# Tuning a minibinder against an Asgard ArsR family regulator

The surface covered by this binder consisted of one helix of the target and the strands beside it, a mix of charged, polar and hydrophobic side chains. The target was an ArsR family transcriptional regulator from the Asgard group, possibly just one domain of it.

Target sequence: MNKNGTWKVTPLKSCILAILEKRGGVIIENDLENSLRDMYGDFSESELNKALMTLENQGLVHVGWISKTKRRIQAMTKDMHFLAVGED

Starting binder, 72 residues: SNETRERIAQYIDKTNSLINELEARSPSKRVRALKKRTRALRRRAKAAKTEAEAEAIKQELFTLFDEVDAAQ

A model of the two together, with the target as the first chain:
Amino acid sequence: MNKNGTWKVTPLKSCILAILEKRGGVIIENDLENSLRDMYGDFSESELNKALMTLENQGLVHVGWISKTKRRIQAMTKDMHFLAVGED
Amino acid sequence: SNETRERIAQYIDKTNSLINELEARSPSKRVRALKKRTRALRRRAKAAKTEAEAEAIKQELFTLFDEVDAAQ
Repeated sequence: MNKNGTWKVTPLKSCILAILEKRGGVIIENDLENSLRDMYGDFSESELNKALMTLENQGLVHVGWISKTKRRIQAMTKDMHFLAVGED
Repeated sequence: SNETRERIAQYIDKTNSLINELEARSPSKRVRALKKRTRALRRRAKAAKTEAEAEAIKQELFTLFDEVDAAQ
């Protein structure tokens, strides 16, 4: 159940990776936020910042800054299926 | 490294923008203290020269994220 944060089965980080895979490995911040609200539900900007920093520290994404406040998020692998393999 | 410091500074700048928006909606002593802390963290990030310093700043930034959320 992924509505309004009452119950969140899929972590925000996992949703970001899934959206990147669906978009061919690149997405701008506004589109990512819209897709996350559809897939994940409500989240704060700080939760998004933590998730993106964590993914970048893990080497899974690159966060490019288009402006002081806008970001472009890019997957660090061409095959997003490798990112899902470690689940099992 | 210079790249690592720049990325930390970018996240701090993003956090400062969030605090400015919060201050516009709900000015308070708590929000002013967050603003002061964020500016101090920015100066530390620019001065950081070691990986240990950068890691400490990252951890403090994560704490700052949580406190901004709590103040909203």

Nothing was tested at the bench: all structures and effects on binding were predicted by a model. Each round was built on the best design so far and compared with it.

## The binder's first and third helices

Round 1 made Y11H/L18F in helix 1. The starting binder could not be placed reliably on the target, so its residues had no known partners. The variant was predicted to bind about as strongly, and the start was kept. The variant's placement was uncertain too.

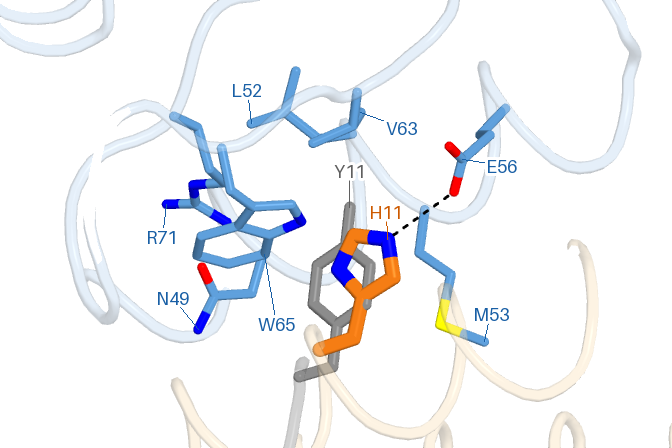
Y11H near target N49, M53 and E56, with the old side chain gray, the new one orange and target residues blue. Dashes in these pictures mark polar contacts in a single prediction; a bond that most other predictions lack is treated as absent in the text.

Round 2 tried Q10F, exchanging a polar amide in helix 1 for an aromatic ring. The predicted result was a setback, with no dependable pose to explain it.

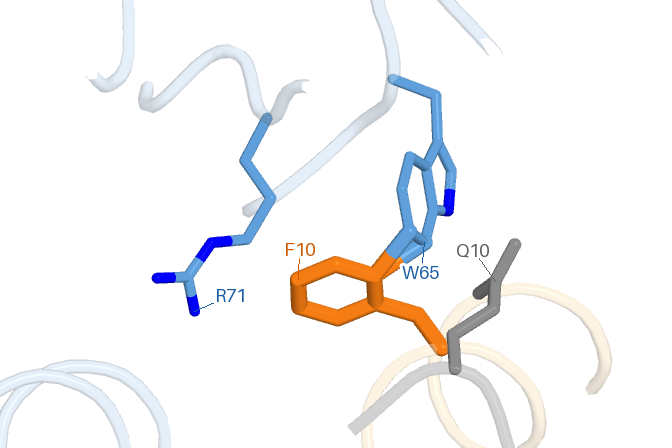
Q10F with target W65 and R71.

Round 3 moved to helix 3 with F65M/D69E, replacing a ring with a flexible chain and lengthening an acid. Following these swaps, modelled binding was reduced. Neither could be blamed individually.

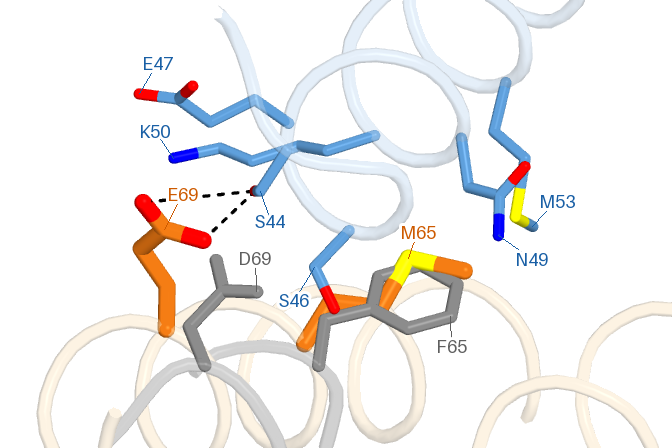
F65M/D69E with target S44, S46, N49 and K50.

Round 4 put a positive charge in helix 1 with Y11R. This variant was expected to bind less strongly, and its position on the target remained unclear.

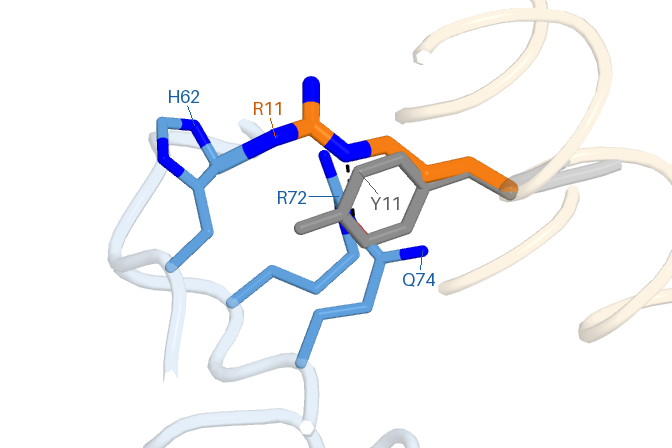
Y11R with target H62, R72 and Q74, the old binder laid onto the new pose.

Round 5 reversed a helix 1 charge with K14E. In the prediction, this was a step back, again without trustworthy contacts.

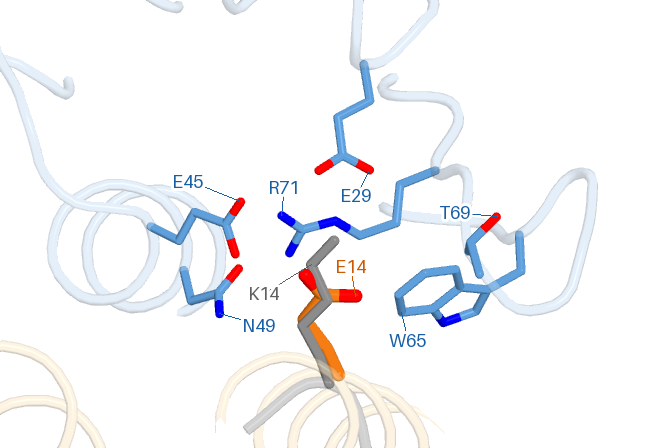
K14E with target E45, N49 and R71.

Round 6 removed that side chain altogether with K14G. Computed binding fell. No pose emerged, though losing the charge or adding a helix-destabilizing glycine could have mattered.

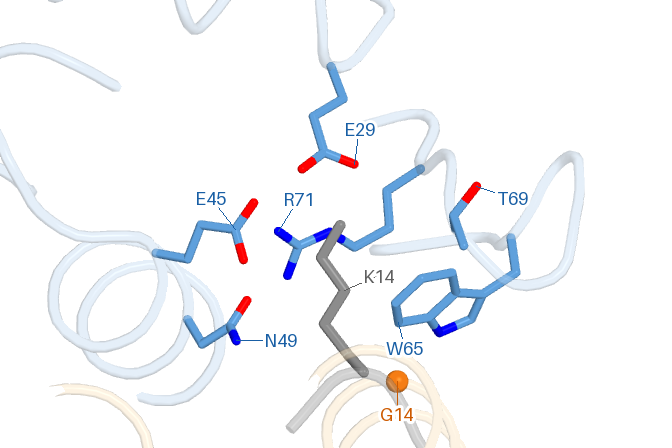
K14G with target E45, W65 and R71.

Round 7 combined R7H/Y11M in helix 1, giving up an arginine and an aromatic ring. The variant was predicted to bind more weakly, and no reliable contacts showed why.

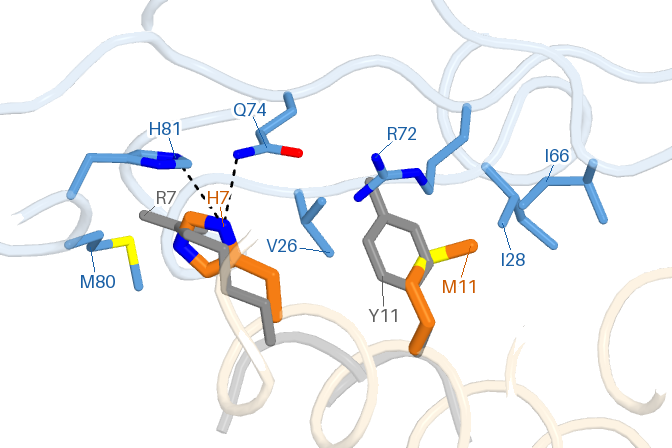
R7H/Y11M with target I28, R72 and Q74, the old binder laid onto the new pose.

Round 8 tried F65L/D69E in helix 3. The modelled outcome was a loss, still without a settled pose. Because it shared D69E with round 3, neither round isolated the role of the binder's F65.

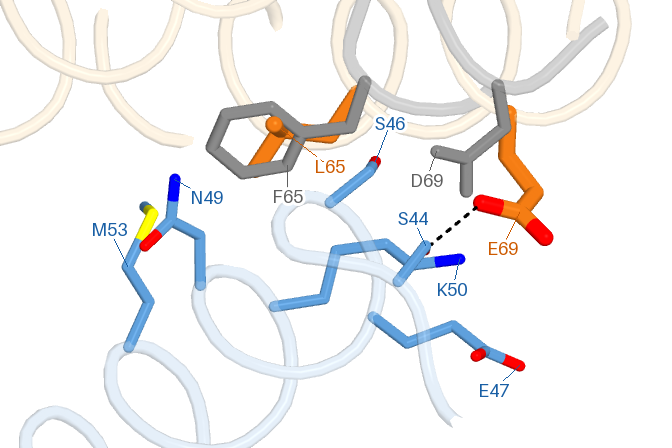
F65L/D69E with target S46, N49 and K50.

Round 9 made T15I, replacing a small polar residue in helix 1 with a hydrophobic one. Following this swap, predicted binding was enhanced, and it became the best design so far. The binder now had a credible pose, yet I15 made no consistent target contact. The benefit may have been indirect, perhaps from better packing between the binder's own helices.

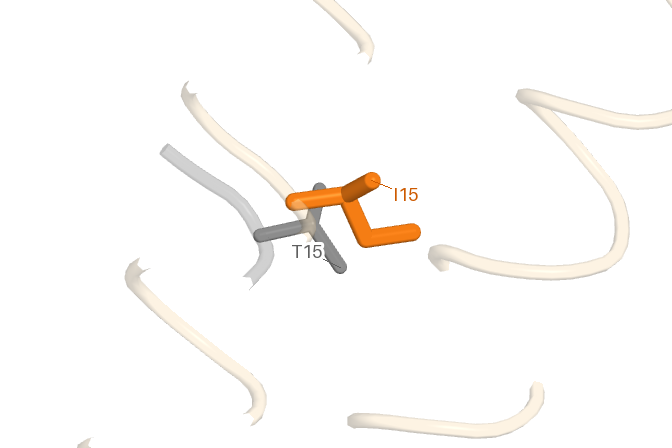
T15I, with no target residue close enough to be drawn.

## Facing the target helix

Round 10 added Y11F/F65L to the T15I design. The binder's Y11 had rested on target N49 and M53 and hydrogen-bonded to E56 and the backbone of L52 and M53. Its F65 had lain against target S46, N49 and K50, with a backbone hydrogen bond to S46.

The variant was predicted to bind far less strongly, and it no longer had a reliable pose. Phenylalanine lacks tyrosine's hydrogen-bonding hydroxyl, and leucine offers less flat surface than a ring. Either loss could have been responsible.

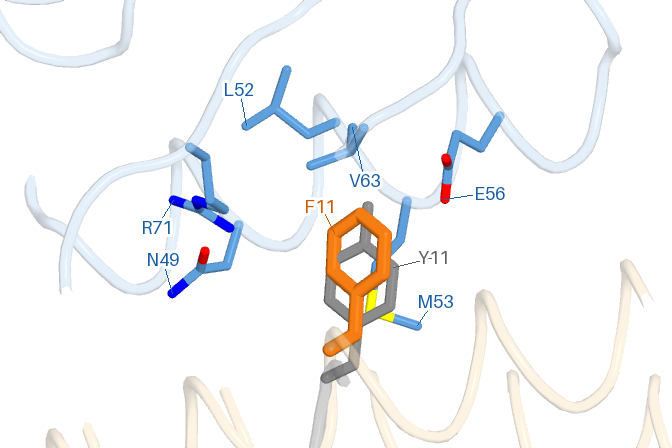
Y11F with target N49, L52, M53 and E56.

Round 11 tried K14V. The binder's K14 had formed a salt bridge with target E45 and leaned on N49, although it sat near the like-charged R71. The prediction was a setback, and the pose became uncertain. Valine, like the earlier glutamate and glycine, could not pair with E45, which suggested that a long positive side chain mattered here.

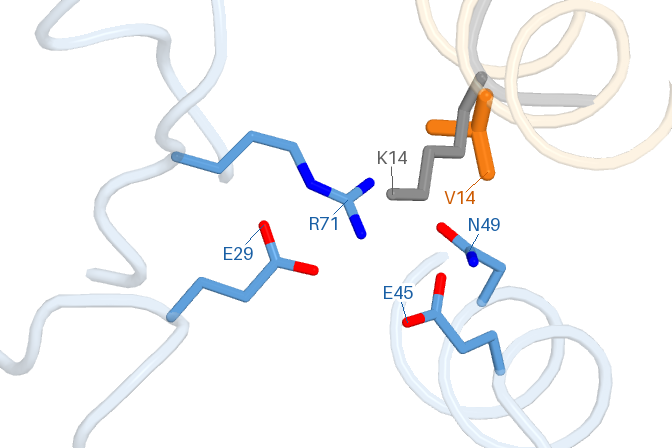
K14V with target E45, N49 and R71, the variant laid onto the earlier design's pose.

## Along the target strands

Round 12 revisited Q10F, now alongside T15I. The binder's Q10 had packed against target W65. Following the swap, computed binding was reduced. F10 touched both W65 and R71, so reaching another residue did not help; the rigid ring may have fitted poorly.

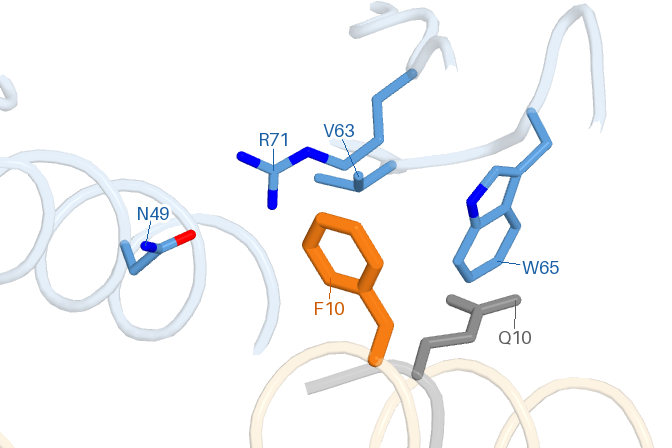
Q10F with target W65 and R71.

Round 13 made R7K/S17N in helix 1. The binder's R7 had packed and formed a salt bridge with target E56 and hydrogen-bonded to H62, while S17 had no lasting target contact.

The variant was predicted to bind more strongly, and both swaps were carried forward. K7 kept the salt bridge and hydrogen-bonded to the backbone of target V63 instead of to H62. N17 made no regular contact. Lysine may have suited the strand edge better, but its contribution was not separated from that of N17.

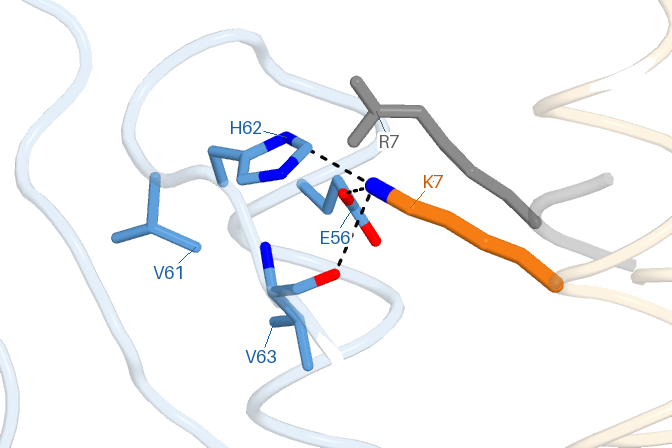
R7K with target E56, H62 and V63.

## Helix 3 and the area around target W65

Round 14 tried V68I in helix 3, where the valine had only grazed target S46. The modelled result was an improvement, and the swap was kept. Isoleucine also just brushed S46, so contacts did not explain the gain. The extra methyl group may have helped within the binder.

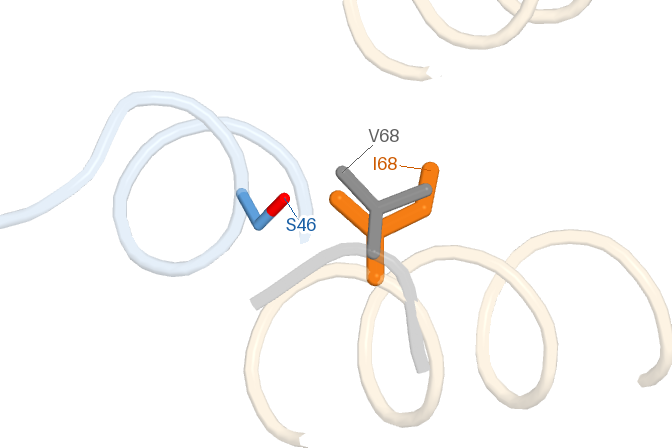
V68I with target S46.

Round 15 combined Q10L/F62S. The binder's Q10 had sat against target W65, and its F62, in helix 3, had covered K50, M53 and T54. Following these swaps, predicted binding was enhanced, making this the best design so far.

L10 packed on target W65 and K68, while S62 retained only K50. A hydrogen bond from the binder's E3 to target H62 also disappeared. Leucine plausibly suited the tryptophan ring and the lysine's hydrocarbon stem better than glutamine had.

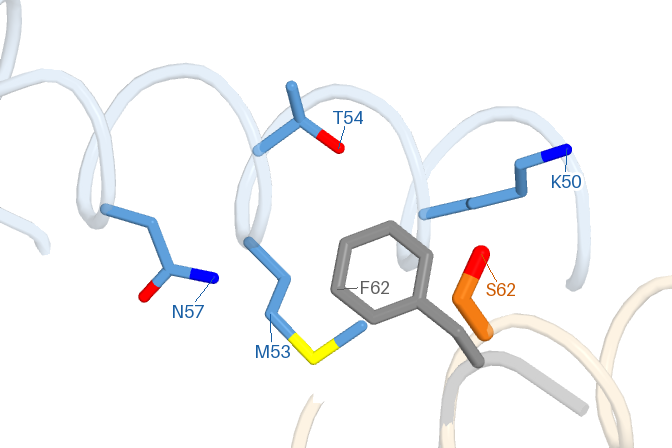
F62S with target K50, M53 and T54.

Round 16 reversed one of those swaps with S62F. The serine had touched only target K50. The variant was expected to bind about as strongly, so S62 stayed. The ring regained M53 and T54 without any clear benefit, which pointed to Q10L as the source of the previous gain.

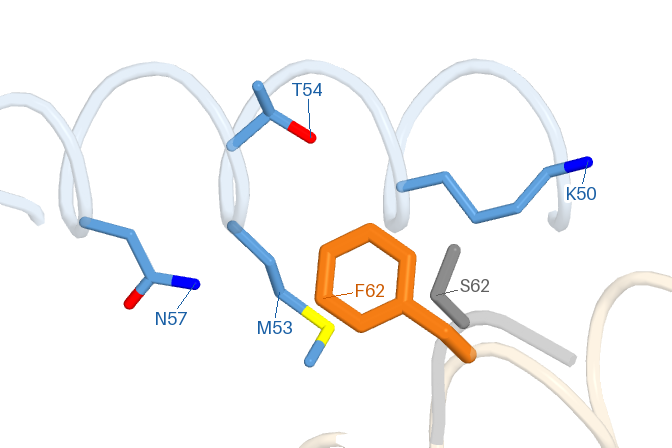
S62F with target K50, M53 and T54.

Round 17 tried L10F, replacing the leucine that lay against target W65 and K68. The prediction was a large setback. F10 touched W65 and R71, but the binder's Y11 and K14 both lost their packing on W65. The ring seemed to disturb its neighbours' fit, and phenylalanine had now fared worse here in every background tried.

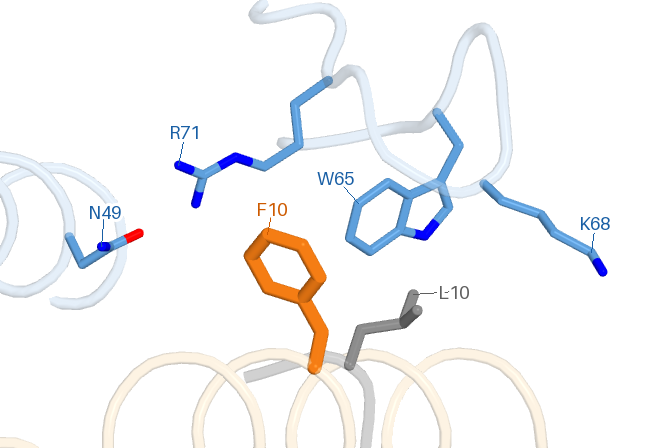
L10F with target W65, K68 and R71.

## The whole interface

The best design overall came from round 15 and carried R7K/Q10L/T15I/S17N/F62S/V68I. It was predicted to bind far better than the start, with a confidently modelled interface.

Final binder: SNETREKIALYIDKINNLINELEARSPSKRVRALKKRTRALRRRAKAAKTEAEAEAIKQELSTLFDEIDAAQ

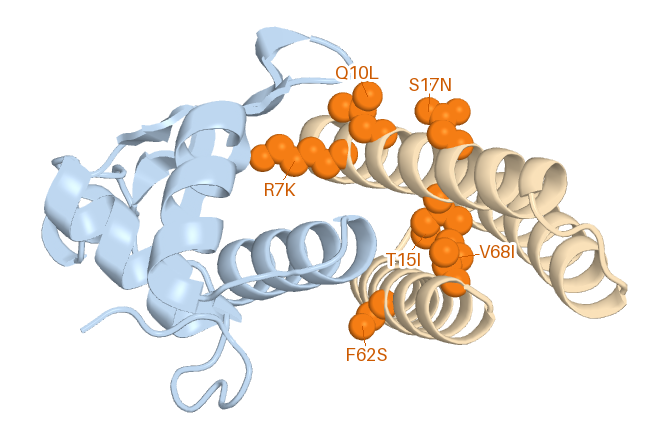
The final complex, with the target pale blue, the binder pale orange and side chains that differ from the start as orange spheres.

The predictions favored a helix 1 that gathered K7, L10, Y11 and K14 around target W65. Positions 7 and 14 suited lysines, which paired with target E56 and E45. Position 10 suited a medium-sized aliphatic side chain. Position 11 was best left as tyrosine, which also packed on target N49 and M53, although histidine was tolerated alongside L18F before there was a reliable pose.

On helix 3, the models placed F65 against target S46, N49 and M53, with L61 also on M53. Polar contacts completed that side: binder D66 with target K50, K58 with N57, and D69 with S44 and S46. Of these positions, only 65 and 69 were varied, always in paired swaps. Position 62 accepted serine or phenylalanine, and isoleucine was favored at 15 and 68 despite little or no target contact.

The predictions argued against phenylalanine at 10, arginine at 11, losing the lysine at 14, and the paired swaps that removed F65. They favored a good fit around target W65 over simply touching more of the target.